Designing a minibinder against a Nocardioides peptidase C39-like protein

The target is a peptidase C39-like domain-containing protein from Nocardioides, possibly a single domain of it. The site combines a loop rich in tryptophan and proline with neighbouring helices and strands.

Target sequence: MRWSTALETAPLRQPDQRSCGASVAVAAAALHHDGRPPVAGPELDRQVLLTHRRLTARTDLLGEAQWPWPRFWGTPPWALARHLTATSGVRHRVQVVRRSPARGVEPVRAALAAGLPAALYLGSATMPRHVVLALPPQVGDSTPDRWAVYDPAPGRVRHLGVDRWTSGTVDECAWPVPWAVVAPEVTTR

The starting binder has 67 residues and three helices: QEEVTAKEIRKILRKVLGGEKYKEFVKIMQEALGDDNFESDDVDLPPMSLDNAIFHVDFFIGYFLLQ

Predicted complex (target, then binder):
């Protein structure tokens, strides 16, 4: 199912300004389950807000300790990586890219080629502010040079040029600066 | 191993933020999380990968010093 079309009809907006990472986590779990977007509505909003509490807690889904994070600061990438690992069964890894956005390109390409999503942290020059989800070609129209991403702010799919990402400015989002990727560790042949 | 211990992260944050901003950071963490012992060396916080430590430190530089 193509998420770009589905989300134009029924946008999956984050419930509040702090829950973009939790929205990404819920969307990634739905993608892993059956490739279909979640059903928009109050129950999804409750699920996202509960997921946000889990992502900011001192323990992950597997009961392992993690660095805590007040919810008003959003979602930390280590908690998102652990959550995605638990819900997908594939280990996820955080890579900071603020000094070199090119560093994140191959991990994301490898994830998408394996049919898995990857999370992208975006922000201003001074701090990370937002999280989006790069979609594999099975549900998005991603290519090696242009990623389709679920953006929880409008609740729709946007497209990011990999050359724009690599240059350090992604004009398609309100927060244009790449900060980190959270991608599955996939084995290349 | 390229990991950073919780003690090392607190030391870096204290140095980078300075005494007043570091105290503010600790107070926010304790109040929001209900944990009066957040700063204690005996708190069981796991080490971070280098990437996670960089993200953590850079976030608080932006939040406390560059806004």

All structures and binding effects here are computed, not measured, and may be mistaken. Each step makes replacements in the working design, the best binder so far, and is compared with it.

The binder's Ala6 and Leu45 lie against target Trp67, with Leu45 also reaching Pro68, while its Ile54 meets target Val96. Does predicted binding rise after p.Ala6Phe, p.Leu45Val and p.Ile54Val? No, it falls sharply, and no reliable complex emerges. Phenylalanine may crowd Trp67, or the shorter valines may leave gaps; the effects cannot be separated.

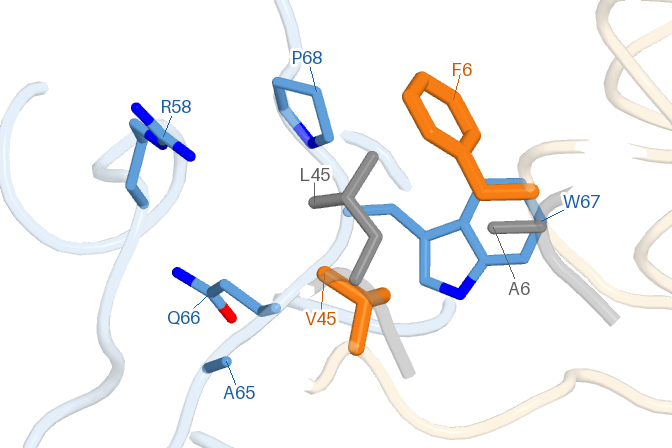
The site of p.Leu45Val and p.Ala6Phe near target Gln66, Trp67 and Pro68, with old side chains gray, new ones orange and target residues blue. The close-ups each come from a single predicted structure, whose polar contacts are dashed; the description keeps to bonds found in a majority of the models.

Binder Ile28 touches target Phe72 and Trp73, and binder Asn52 touches Trp78 and Val94. Binder Phe55 sits in a pocket of target Pro77, Val96, Tyr121, Pro128 and Ala180. If p.Ile28Val, p.Asn52Thr and p.Phe55Trp were made, would predicted binding suffer? No, it would hold steady. Valine keeps both partners, threonine loses Val94, and tryptophan adds Trp78, suggesting that the pocket can house a larger ring.

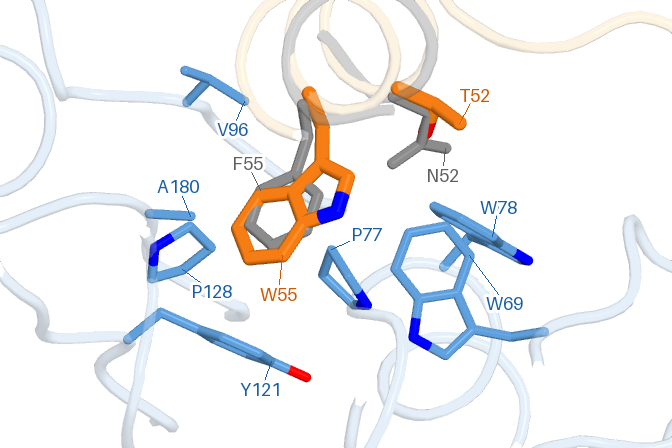
A close-up of p.Phe55Trp and p.Asn52Thr with target Pro77, Trp78, Val96 and Tyr121.

Leu66, at the end of the binder's third helix, rests on target Thr126. Would p.Leu66Asn hurt the modelled grip? No, it should stay much the same. Asparagine still reaches Thr126, so this edge position seems not to need a hydrophobic side chain.

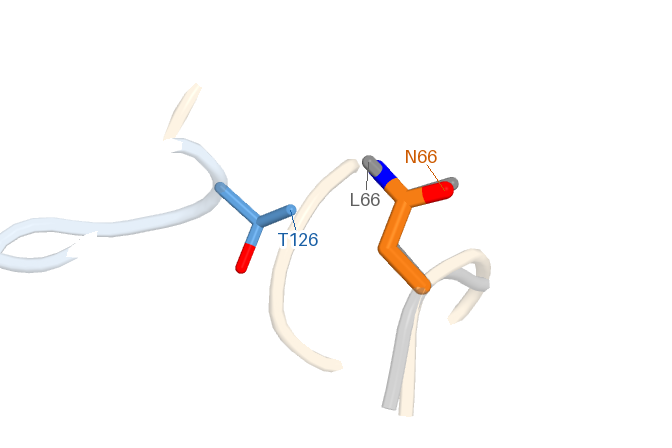
A close-up of p.Leu66Asn with target Thr126.

In that helix, Phe55 fills its pocket, His56 touches target Trp67 and Trp78, and Tyr63 meets target Trp73 and Met127. Is a variant with p.Phe55Leu, p.His56Asn and p.Tyr63Asn predicted to bind better or worse? Much worse, with no dependable placement on the target. Removing three rings at once probably strips away too much packing surface.

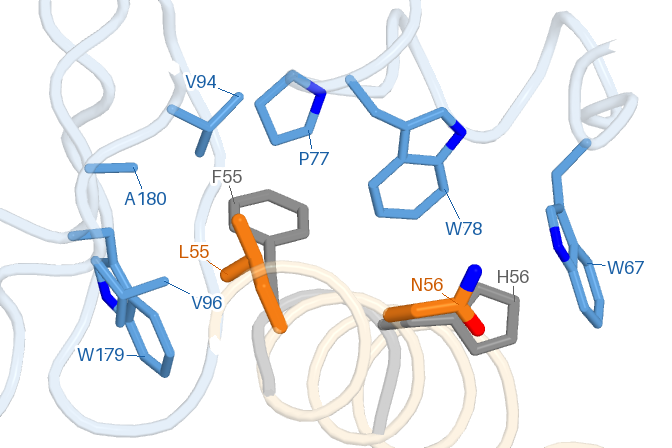
A close-up of p.Phe55Leu and p.His56Asn with target Trp67, Pro77, Trp78 and Val96.

Does p.His56Ala alone, at the binder position touching target Trp67 and Trp78, push predicted affinity up or down? Up, and this variant becomes the working design. Alanine keeps only Trp78, but binder Leu33, Asp51 and Phe64 gain contacts with target Arg58, Val94 and Trp73, respectively. A small, helix-favoring residue may let the binder settle more snugly than the bulkier, polar histidine does.

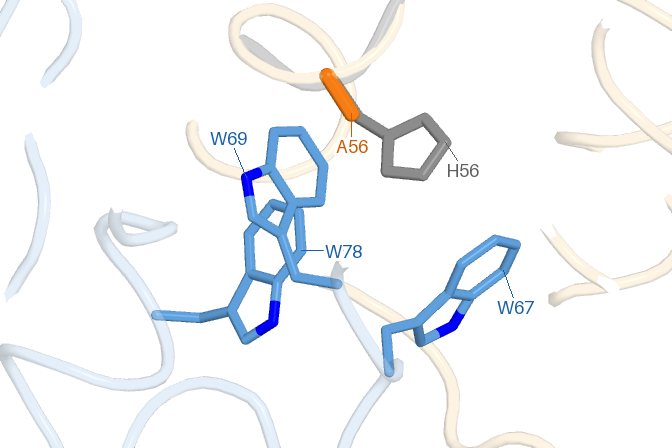
A close-up of p.His56Ala with target Trp67, Trp69 and Trp78.

Ile9, in the binder's first helix, leans on target Trp67. Does p.Ile9Val lose predicted affinity? No, affinity is preserved. Valine still meets the tryptophan, so one carbon fewer seems tolerable, although binder Leu33 slips off target Arg58.

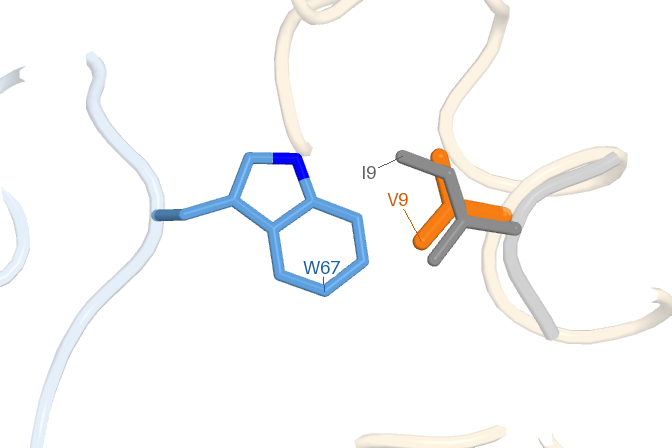
A close-up of p.Ile9Val with target Trp67.

Binder Tyr63 lies against target Trp73 and Met127. Does computed binding rise after p.Tyr63Phe? No, it stays flat. Phenylalanine holds both contacts, which suggests that the ring does the packing and the hydroxyl adds little.

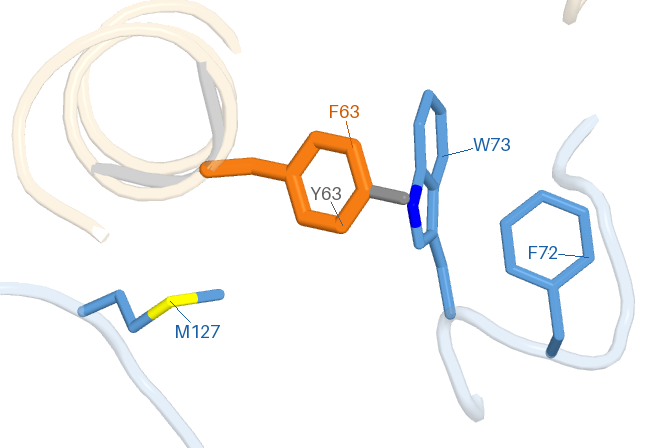
A close-up of p.Tyr63Phe with target Phe72, Trp73 and Met127.

Binder Asn52 touches target Trp78 and Val94. If p.Asn52Asp were made, would predicted binding suffer? No, it would hardly move. Like threonine earlier, aspartate keeps Trp78 and gives up Val94, so that second contact looks dispensable.

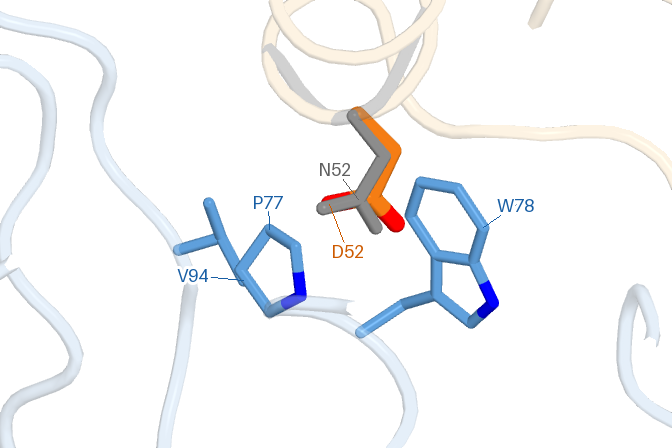
A close-up of p.Asn52Asp with target Pro77, Trp78 and Val94.

Binder Leu33 meets target Arg58 and Pro68, binder Met48 meets Trp67 and Trp78, and binder Ile54 meets Val96. Would p.Leu33Ile, p.Met48Leu and p.Ile54Met weaken the modelled grip? No, it should hold. Each new side chain keeps the same partners, as might be expected of hydrophobic residues of similar size.

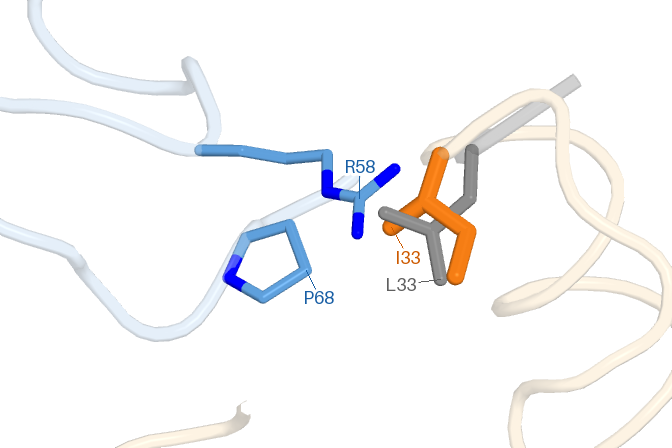
A close-up of p.Leu33Ile with target Arg58 and Pro68.

With binder Leu33 still against target Arg58 and Pro68, is p.Leu33Tyr expected to bind better or worse? Neither; it is about the same. Tyrosine keeps both partners and adds packing and hydrogen bonds to the backbone at target Thr56 and Trp69. The contacts do not explain why this brings no gain.

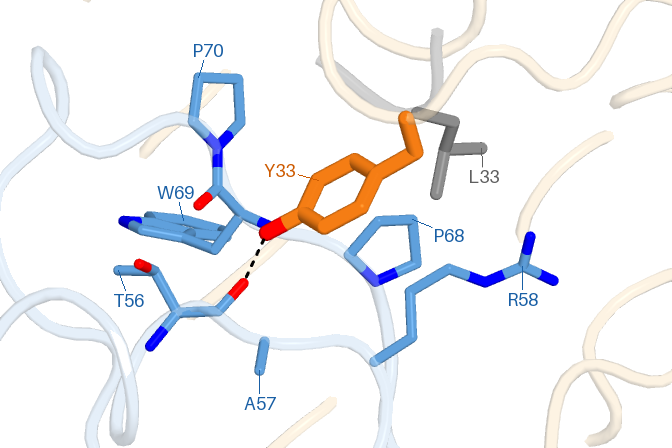
A close-up of p.Leu33Tyr with target Thr56, Arg58, Pro68 and Trp69.

Binder Ile9 touches target Trp67, binder Gln30 has no lasting target contact, and binder Met48 touches Trp67 and Trp78. Do p.Ile9Met, p.Gln30Asn and p.Met48Leu move predicted affinity up or down? Up, and all three join p.His56Ala in the working design. Their partners are unchanged, and binder Ala6 leaves Trp67, so the contacts offer no clear explanation. The fit around the tryptophans may be better, but no single replacement can take the credit, and p.Met48Leu has already appeared in a neutral combination.

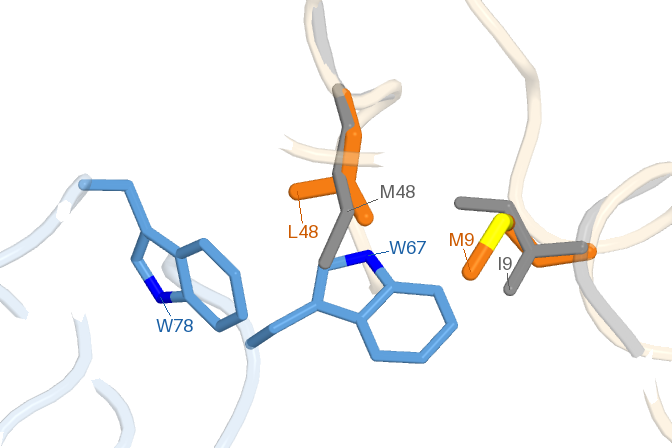
A close-up of p.Met48Leu and p.Ile9Met with target Trp67 and Trp78.

Binder Met29 rests on target Pro68 and Trp73, binder Phe55 occupies its pocket, and binder Phe64 meets Trp73. Does a variant with p.Met29Gln, p.Phe55Ile and p.Phe64Tyr lose predicted affinity? Yes, it does. Tyrosine keeps Trp73, but glutamine only grazes the target, and isoleucine holds Pro77 and Val96 while losing Tyr121, Pro128 and Ala180. An underfilled pocket and thinner packing at position 29 could both contribute.

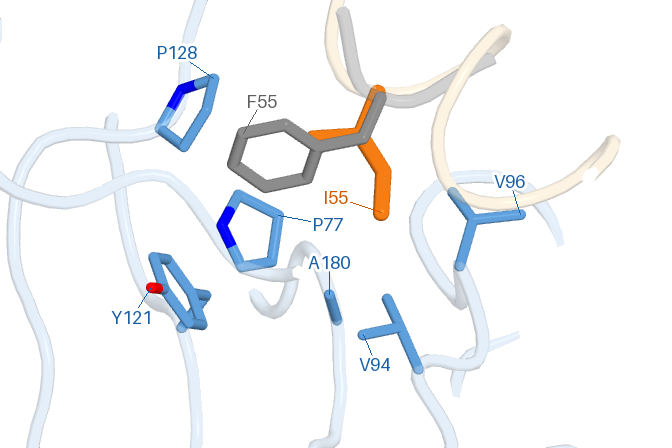
A close-up of p.Phe55Ile with target Pro77, Val96, Tyr121, Pro128 and Ala180.

The ring of binder Phe55 reaches from target Pro77 and Val96 to Tyr121, Pro128 and Ala180. Does predicted binding rise after p.Phe55Lys? No, it falls steeply, leaving no trustworthy bound arrangement. This lone replacement shows that the position matters: lysine probably cannot fill the pocket as a ring does, and its charge would be costly to bury there.

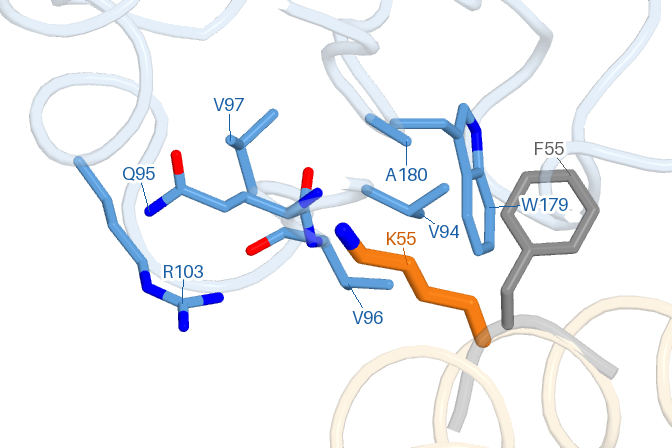
The p.Phe55Lys variant laid onto the earlier design's pose, with target Val94, Val96, Trp179 and Ala180.

Asp44, in a binder loop, just brushes target Ala65. If p.Asp44Pro were made, would computed binding suffer? No, it would stay level. Proline only skims Ala65 and Arg58, so the position seems too peripheral for lost charge or added stiffness to matter much.

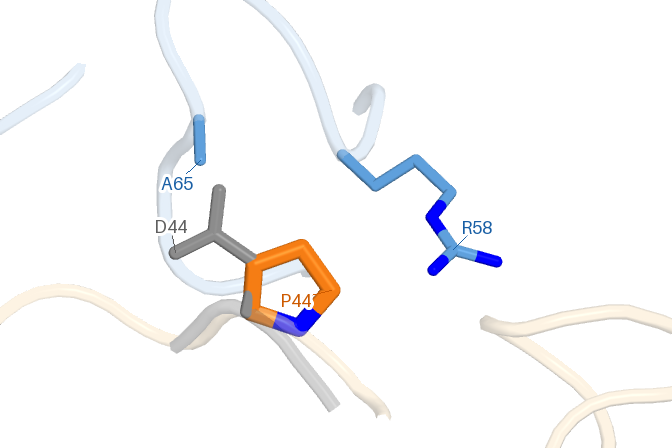
A close-up of p.Asp44Pro with target Arg58 and Ala65.

Binder Pro46 lies along target Ala65, Gln66 and Trp67, making a backbone hydrogen bond to Trp67. Binder Asp51 touches target Val94 and Gln95, hydrogen-bonds to the Val96 backbone and forms a salt bridge with Arg103. Would p.Pro46Arg and p.Asp51Thr, with p.Phe55Ile in the pocket, hurt the modelled grip? Yes, severely, and no convincing complex forms. Arginine may loosen the loop, threonine cannot make the salt bridge, and isoleucine may again underfill the pocket; their shares are unknown.

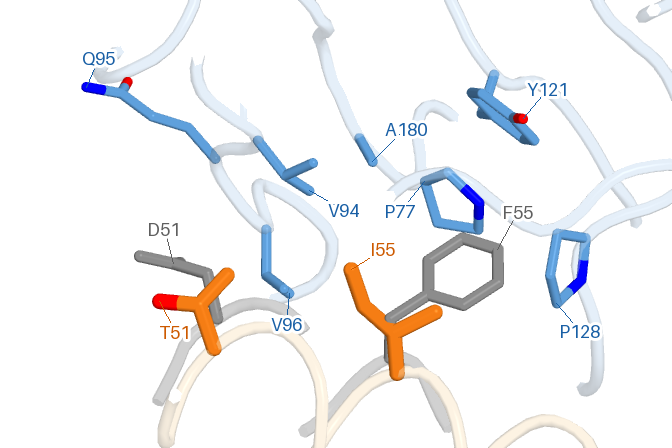
A close-up of p.Phe55Ile and p.Asp51Thr with target Pro77, Gln95, Val96 and Tyr121.

Binder Leu45 touches target Trp67, binder Phe55 holds the pocket, and binder Phe60 meets Trp69 and Trp73. Is a variant with p.Leu45Tyr, p.Phe55Lys and p.Phe60Met predicted to bind better or worse? Far worse, with no settled position on the target. The lysine has this effect by itself, so little can be learned about the other two.

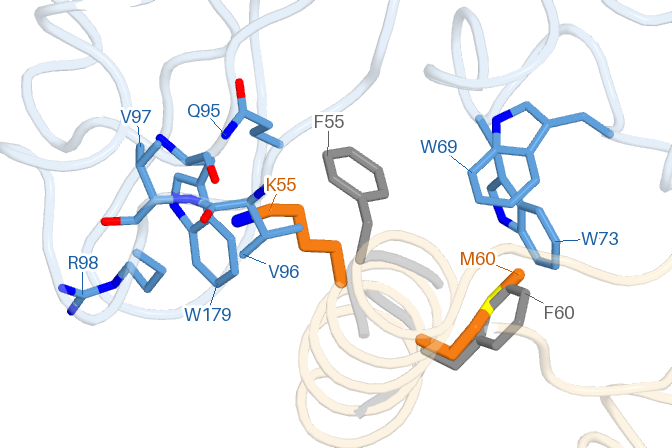
The variant with p.Phe55Lys and p.Phe60Met laid onto the earlier design's pose, with target Trp69, Trp73, Val96 and Trp179.

Binder Pro46 bonds to target Trp67, binder Asp51 pairs with Arg103, and binder Phe55 sits against Pro77 and Val96. Do p.Pro46Glu, p.Asp51Glu and p.Phe55Glu push predicted affinity up or down? Down, a long way, and the complex cannot be modelled reliably. Charge in the hydrophobic pocket is a likely cause, though losing the proline or lengthening the acid at position 51 could add to it.

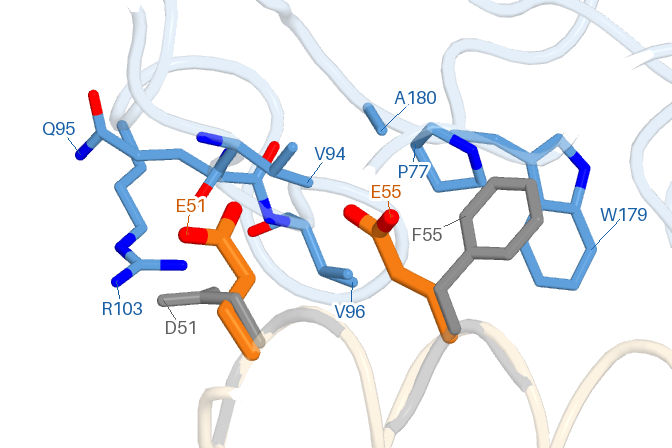
The variant with p.Phe55Glu and p.Asp51Glu laid onto the earlier design's pose, with target Pro77, Val96, Arg103 and Trp179.

The best design overall carries p.Ile9Met, p.Gln30Asn, p.Met48Leu and p.His56Ala. It is predicted to bind better than the starting binder, and its interface is modelled with confidence.

Final sequence: QEEVTAKEMRKILRKVLGGEKYKEFVKIMNEALGDDNFESDDVDLPPLSLDNAIFAVDFFIGYFLLQ

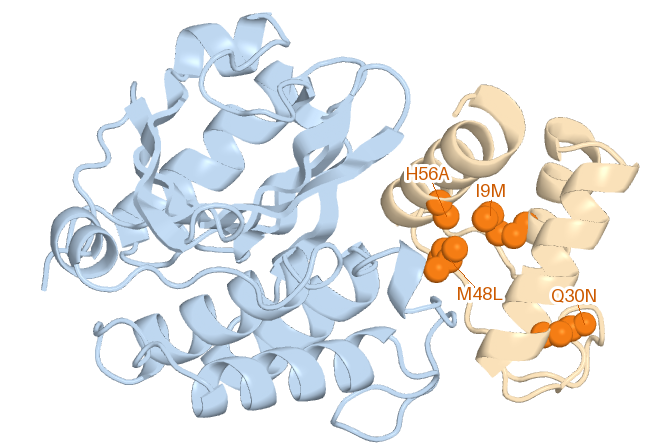
The whole final complex, with the target pale blue, the binder pale orange and the side chains that differ from the start as orange spheres.

So what does this target want from a binder? The predictions favor a large aromatic side chain at binder position 55, phenylalanine or possibly tryptophan, in the pocket around target Pro77, Val96 and Tyr121. They favor small alanine beside it at position 56, against target Trp78. In the best model, binder Met9, Phe38, Leu45 and Leu48 give target Trp67 a hydrophobic cover, while the rings of binder Phe25, Phe59, Phe60, Tyr63 and Phe64 gather around target Trp73.

Binder Pro46, with its backbone bond to target Trp67, and Asp51, with its salt bridge to target Arg103, look worth keeping, though neither is tested alone. Binder positions 33, 44, 52 and 66 tolerate the alternatives tried. The predictions argue against a charged side chain at position 55 and, less directly, against a smaller aliphatic one there or the removal of several interface rings at once.